Editing a minibinder against a tRNA methyltransferase

The target is tRNA (guanine-N(7)-)-methyltransferase from Jannaschia sp.

Target sequence: MTDPHPNRPHRNFYGRRKGHDLRDSQERYLAEDLAKLSPGAVDWDVNPDRTPLDLKERFGGKDIWLEVGFGGGEHLVHQAASNPDVAIIGCEPYINGVAMLLGKIRAAGVGNLAVYPGDARDLFDVLPKGSVAKAFLLYPDPWPKARHHRRRFVTTEHLEPLHRAMRPGAEFRVATDIEDYVRQTMEEVPKAGFEWLAEAASDWREPWCDWVSTRYEQKALREGRVPHYMTFQKRSL

Starting binder sequence: MKLKVEVIEDGELVKAEHEIDTESLPEDIEVWGSRLTGDKLKLVIVDKKTGEEDVVTADIERR

Structure prediction before any mutation:
Amino acid sequence: MTDPHPNRPHRNFYGRRKGHDLRDSQERYLAEDLAKLSPGAVDWDVNPDRTPLDLKERFGGKDIWLEVGFGGGEHLVHQAASNPDVAIIGCEPYINGVAMLLGKIRAAGVGNLAVYPGDARDLFDVLPKGSVAKAFLLYPDPWPKARHHRRRFVTTEHLEPLHRAMRPGAEFRVATDIEDYVRQTMEEVPKAGFEWLAEAASDWREPWCDWVSTRYEQKALREGRVPHYMTFQKRSL
Amino acid sequence: MKLKVEVIEDGELVKAEHEIDTESLPEDIEVWGSRLTGDKLKLVIVDKKTGEEDVVTADIERR
Repeated sequence: MTDPHPNRPHRNFYGRRKGHDLRDSQERYLAEDLAKLSPGAVDWDVNPDRTPLDLKERFGGKDIWLEVGFGGGEHLVHQAASNPDVAIIGCEPYINGVAMLLGKIRAAGVGNLAVYPGDARDLFDVLPKGSVAKAFLLYPDPWPKARHHRRRFVTTEHLEPLHRAMRPGAEFRVATDIEDYVRQTMEEVPKAGFEWLAEAASDWREPWCDWVSTRYEQKALREGRVPHYMTFQKRSL
Repeated sequence: MKLKVEVIEDGELVKAEHEIDTESLPEDIEVWGSRLTGDKLKLVIVDKKTGEEDVVTADIERR
């Protein structure tokens, strides 16, 4: 079968795309609400030329924040509700998480969100350079076996296009409860052009002042693991 | 011990990886990150035996 997009990078996606069957209300939210929350033409089928999104038109010139892998959407909705003057793009390939977020959006009544239900790398390809003012990577898939560490988000394949999309001086926040993921984050994120912002252990052992706990964090705490809250900044020049 | 550090001058990265030689760290200490700003070396360290995490700063001589 001929590849309809011969110039598209070959990218393996190893994460989970679907879990348990959705409730009827969740299927309805996906059918009715998701398209209205699109950030624009991201997928290759609708944007084969990879034209950058017009985020200024889409969001009226608001600063853009990005949450990569928003899970069930607890943090994304919290940040959107707390920061009505920014627009937040969330991306999540796990469709059950997207459905959970749509329910939360209806319940909270927030309007400053866009949702991309796919691979973050496809989104990064079409984000204008320097368009993202803050980014979040919270409890990414840990891939604990050493042979799988290249599947982790904190690798060149993800970090380079994210860095390009972010504005100089923009903050990149990473949270994880997996110590080897912390080690890899501290190694790989600076190589991609970020500076870690730490003067003491409390700078990564205590949550940010605007943090809300998620189901992933609550599970980590119940199992005795220790969250780490790391702050990086894209260098100003 | 040899560490790879970022070199920062006037708030800007001037070298992404610079190798420096430091005094040996205790066997149970792992370095998660390092940064050289002027003559100040900052290290993020973990004591693998206790799990304690810290930032240490040292003055170094440049060559």

All structures and binding effects here are computed, and none has been measured in an experiment.

What do the binder edits S24L and V31I do? Neither S24, in a loop, nor V31, on strand 3, holds a steady contact with the target.

Prediction: The modelled interface is about as good as before, and the starting design remains the running best. Neither new side chain engages the target, which may explain the tie. The salt bridge to target R235 passes from binder E6 to D10.

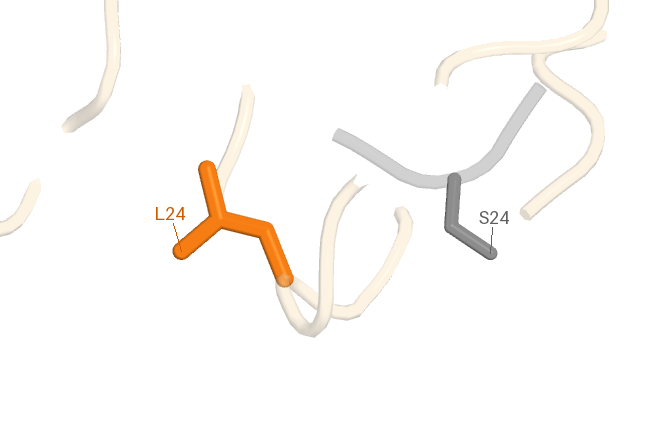
S24L, with the old binder overlaid on the new pose and no target residue near enough to draw; close-ups show old side chains in gray, new ones in orange and target residues in blue. In every panel, a dashed line is a polar contact in that particular model; some don't hold up in repeat predictions, and the text doesn't count them.

What about V7Y on strand 1 with S34H on strand 3? These binder positions also lack lasting target contacts.

Prediction: The pair is predicted to strengthen binding, and this mutant becomes the running best. Neither new ring touches the target steadily, but binder I8 now rests against target R235, which loses its salt bridge to binder E6. Binder R35 gains a hydrogen bond to the backbone of target A198. The benefit seems indirect and cannot be assigned to either edit.

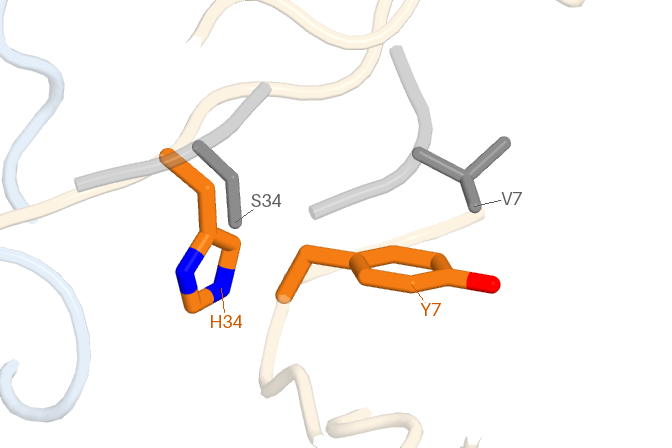
V7Y and S34H, with no target residue near enough to draw.

How does the binder take two added lysines, A16K on strand 2 and V46K on strand 4? Neither original residue has a steady partner on the target.

Prediction: Affinity is expected to fall slightly, so the edits are dropped. K46 forms a salt bridge with target E179, and the binder gains some packing elsewhere. These contacts do not explain the decline.

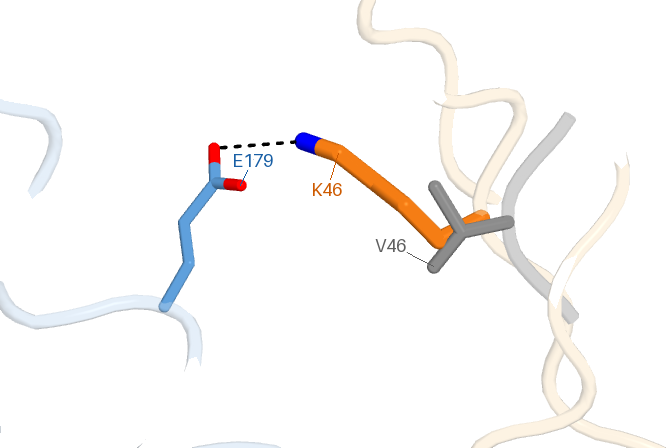
V46K with target E179.

What follows from I8F with V55T? Binder I8, on strand 1, lies against target R235, while V55, on strand 5, touches target E199, A200 and W204.

Prediction: The modelled interface deteriorates sharply, and the running best stands. The mutant cannot be placed reliably on the target, so there are no trustworthy contacts to show whether the larger ring, the added hydroxyl or their combination is responsible.

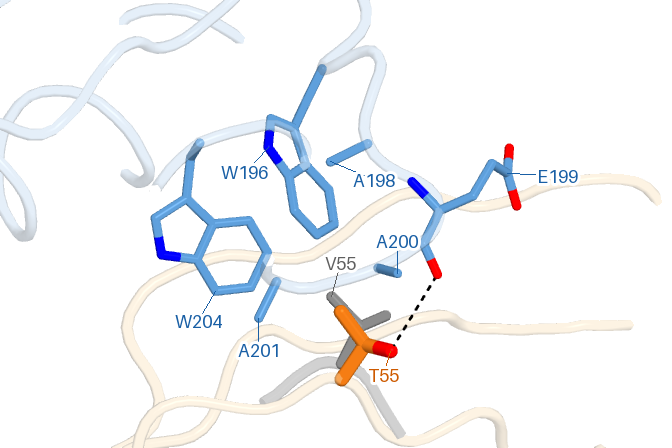
V55T with target W196, E199, A200, W204 and their neighbours.

What if W32E removes one tryptophan while V44W adds another? Binder W32, on strand 3, covers the target's helical residues E179, V182, R183 and M186. V44, on strand 4, meets target W196 and W204.

Prediction: This mutant is expected to reduce affinity greatly and is set aside. It has no dependable binding position. Glutamate probably replaces a broad nonpolar ring poorly, and tryptophan may crowd the valine's space, but the effects cannot be separated.

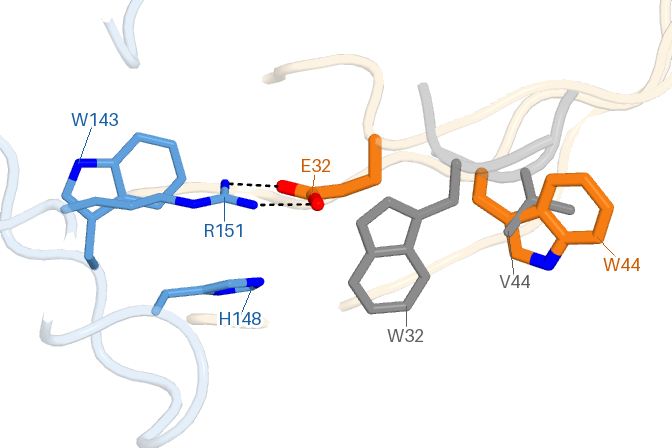
W32E and V44W with target W143, H148 and R151, the old binder overlaid on the new pose.

How does W32F fare alongside E53R? W32 lies on that same target helix. Binder E53, on strand 5, hydrogen-bonds to target W204 and H228 and forms a salt bridge with R205, though it sits near the target's negatively charged E179.

Prediction: Binding is predicted to weaken greatly, and neither edit is kept. The binder's placement becomes uncertain. Arginine could repel target R205, and phenylalanine may cover too little of the helix.

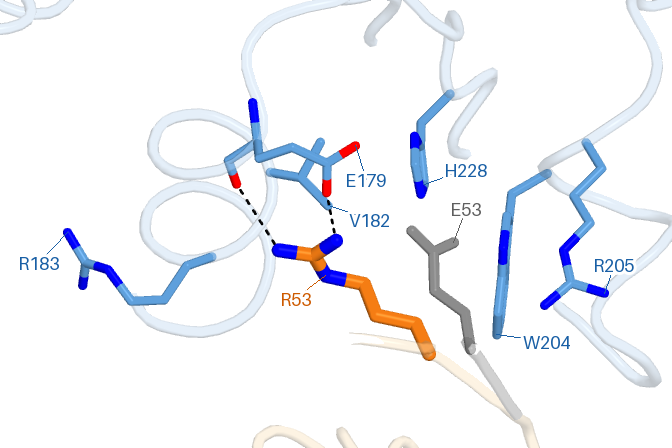
E53R with target E179, V182, R183, W204, R205 and H228.

What does E6V do alone? In the running best, this strand 1 glutamate only grazes target K191.

Prediction: The edit is predicted to weaken binding and is discarded. No reliable arrangement of the complex emerges, which so faint a contact does not readily explain. A negative charge may be useful near target K191 and R235 even without a steady salt bridge.

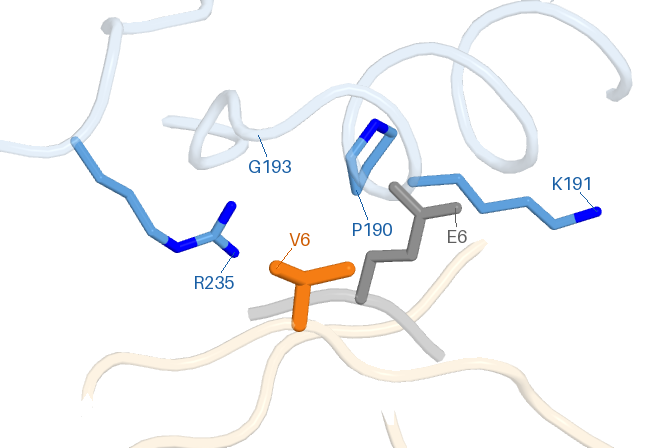
E6V with target P190, K191, G193 and R235, the old binder overlaid on the new pose.

What happens with the neighbouring strand 3 edits W32Y and G33D? W32 spans target E179, V182, R183 and M186, while G33 has no lasting contact.

Prediction: Expected affinity drops steeply, leaving the running best in place. Where this mutant sits is unclear. Tyrosine may fit the helix less well than tryptophan, or replacing glycine with a charged residue may disturb the strand.

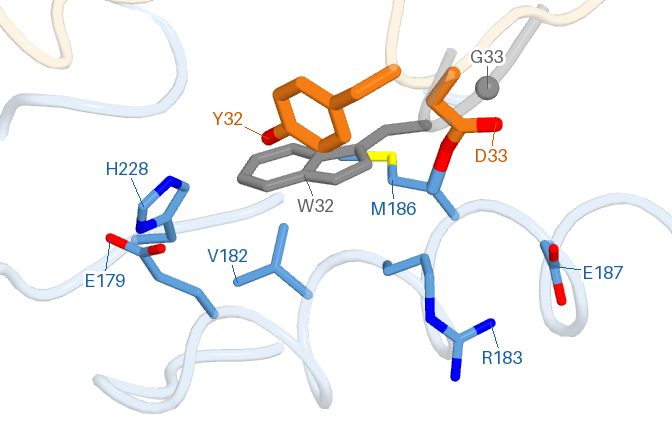
W32Y and G33D with target E179, V182, R183, M186, E187 and H228.

And W32V by itself, which puts a small hydrophobic side chain where the ring meets the target helix?

Prediction: This edit is predicted to weaken binding severely and is rejected. The binder no longer has a well-defined position. With no accompanying edit, the loss traces to position 32, and it suggests that this patch needs a broad side chain as well as a nonpolar one.

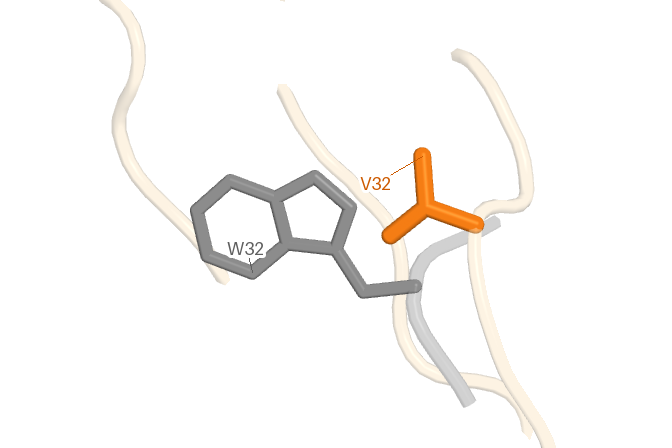
W32V, with the old binder overlaid on the new pose and no target residue near enough to draw.

What does I8F do when paired with T37V? Binder I8 leans on target R235, and T37, on strand 3, has no steady target contact.

Prediction: The modelled interface improves, making this mutant the running best. F8 reaches target K191 and G193 as well as R235, and binder V55 picks up target W196. V37 makes no lasting contact. The ring's wider reach is a plausible cause, but I8F was also in a mutant that fared badly, so it cannot take sole credit.

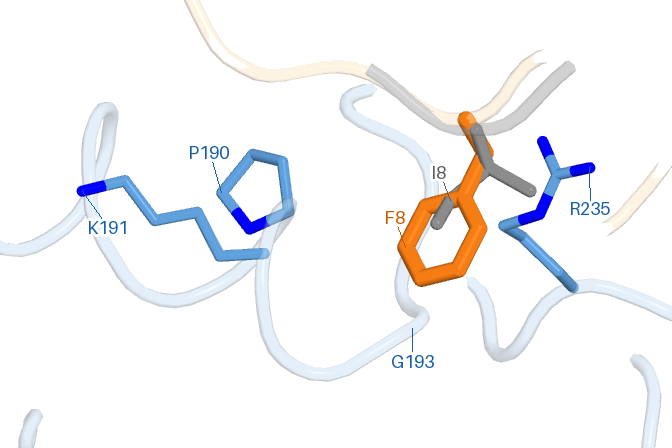
I8F with target P190, K191, G193 and R235.

What comes of two asparagines, W32N and K42N? W32 still covers the target helix around V182 and M186, and binder K42, on strand 4, forms a salt bridge with target E199.

Prediction: A large loss of affinity is expected, and both edits are dropped. The model offers no convincing placement. Asparagine has neither tryptophan's surface nor lysine's charge, so either loss could contribute.

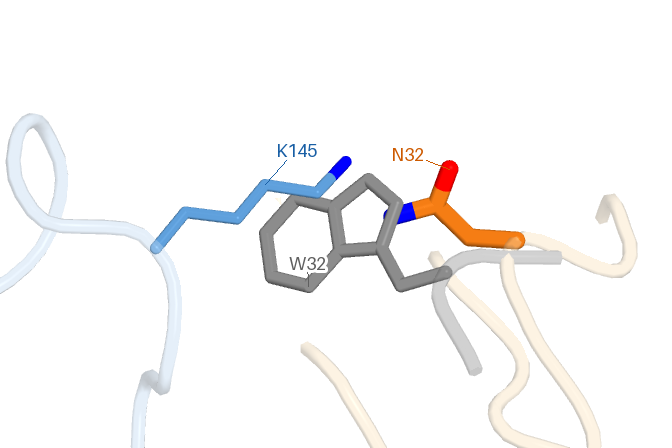
W32N with target K145, the old binder overlaid on the new pose.

How about E6V with V55S? Binder E6 now forms a salt bridge with target K191, and V55 nestles among target W196, E199, A200 and W204.

Prediction: The pair is predicted to weaken binding greatly, so the running best is unchanged. The mutant's contacts cannot be read with confidence. Valine cannot keep the salt bridge, and serine probably offers too little surface against target W204.

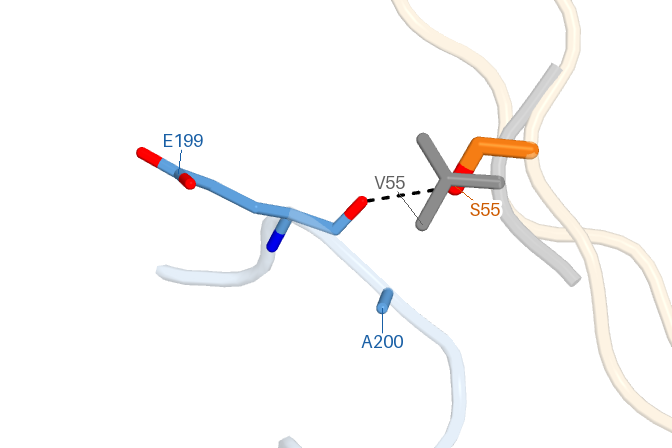
V55S with target E199 and A200, the old binder overlaid on the new pose.

What is the effect of F8I with R35K? Binder F8 touches target K191, G193 and R235. R35, on strand 3, forms salt bridges with target E195 and E199 and hydrogen-bonds to the target backbone at W196 and A198.

Prediction: The modelled interface deteriorates badly, and the edits are not kept. K35 retains the backbone bonds and the bridge to target E199 but loses E195. I8 touches target L237 in place of the ring's partners, and binder E6 switches from target K191 to R235. Both the ring and arginine's broad charged tip may matter.

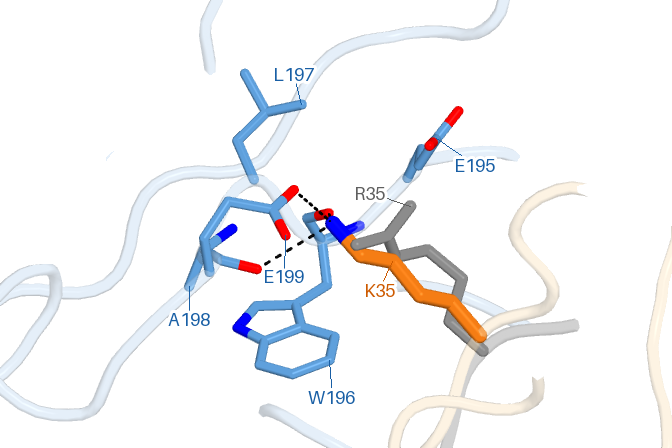
R35K with target E195, W196, L197, A198 and E199.

What does V55T do on its own? The binder's valine sits against target W196, E199, A200 and W204.

Prediction: The edit is expected to enhance affinity slightly and joins the running best. T55 loses target W196, keeps the other partners and hydrogen-bonds to the backbone of E199. Threonine probably suits the spot because it adds a hydroxyl while keeping the branched shape that serine lacks. F8 and T55 fared badly together before T37V was present, so their effects seem to depend on context.

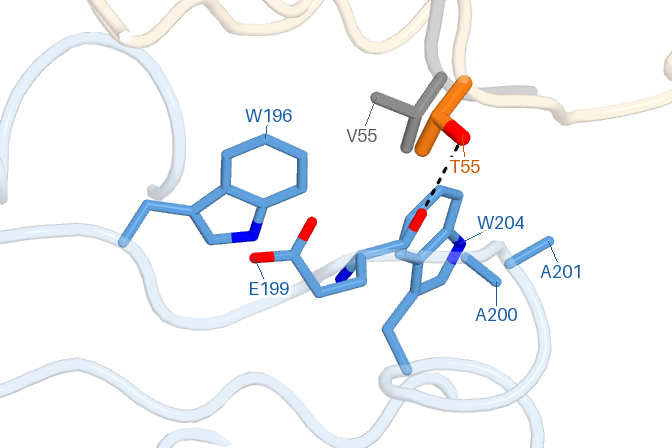
V55T with target W196, E199, A200, A201 and W204.

What if V46K is paired with D39N? Neither binder V46 nor the loop residue D39 contacts the target steadily.

Prediction: Predicted binding is far weaker, and the mutant is discarded. K46 again pairs with target E179. Some contacts appear elsewhere, but binder W32 loses target E179 and binder V44 loses target M186. The new salt bridge may come at the expense of nearby packing, though D39N could also be responsible.

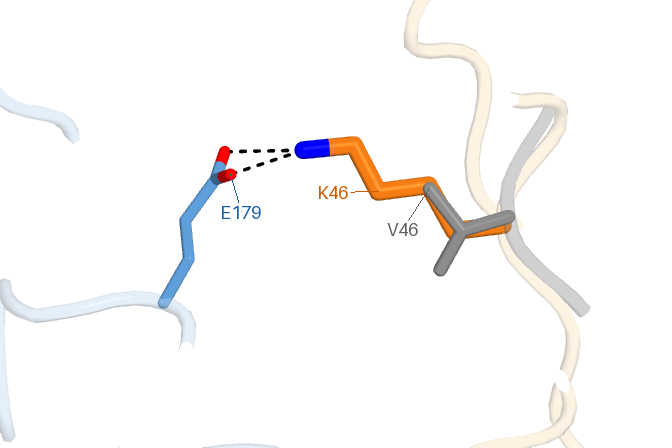
V46K with target E179.

What does D54L change? This aspartate on binder strand 5 only brushes target W204.

Prediction: The edit is expected to reduce affinity greatly and is left out. Leucine makes the same faint contact. Binder W32 and H34 gain backbone hydrogen bonds, while E6 loses its salt bridge to target K191 and W32 loses target E179. These mixed shifts do not clearly account for so large a decline.

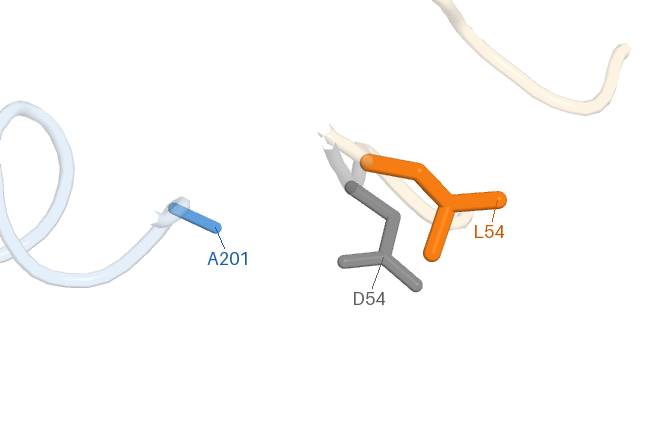
D54L with target A201.

The overall best design carries V7Y, I8F, S34H, T37V and V55T. Its modelled interface is far better than the starting one, although confidence in that interface is moderate.

Final binder sequence: MKLKVEYFEDGELVKAEHEIDTESLPEDIEVWGHRLVGDKLKLVIVDKKTGEEDTVTADIERR

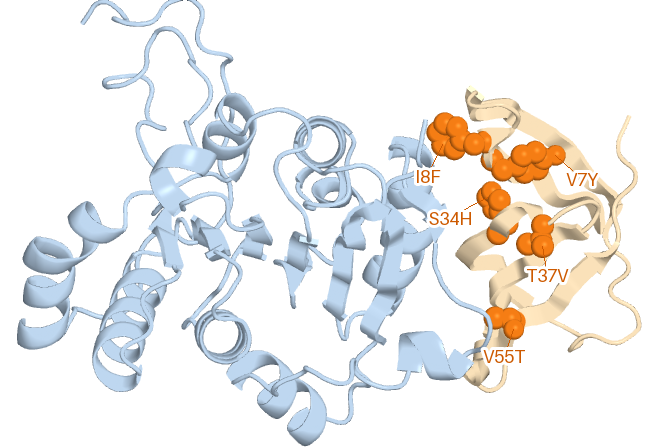
The final complex, with the target in pale blue, the binder in pale orange and side chains that differ from the start as orange spheres.

For this target, the predictions favor a broad tryptophan at binder position 32, lying across target V182, R183 and M186, with a compact valine at 44 against target M186, W196 and W204. At 55 they favor a small branched side chain, with threonine slightly ahead in the final setting, where it bonds to the target backbone. Phenylalanine at 8, alongside V37, is favored near target G193 and R235. Binder Y7 and H34 help as a pair without steady contacts of their own.

Around this packing, the favored designs keep complementary charges: binder R35 and K42 at target E199, binder E6 at target K191, and binder E53 at target R205, with its hydrogen bonds to target W204 and H228. Of these, only E6 was edited alone. The predictions argue against shrinking W32, removing those charges, replacing binder D54 with leucine, or adding a lysine at 46 just to gain a salt bridge.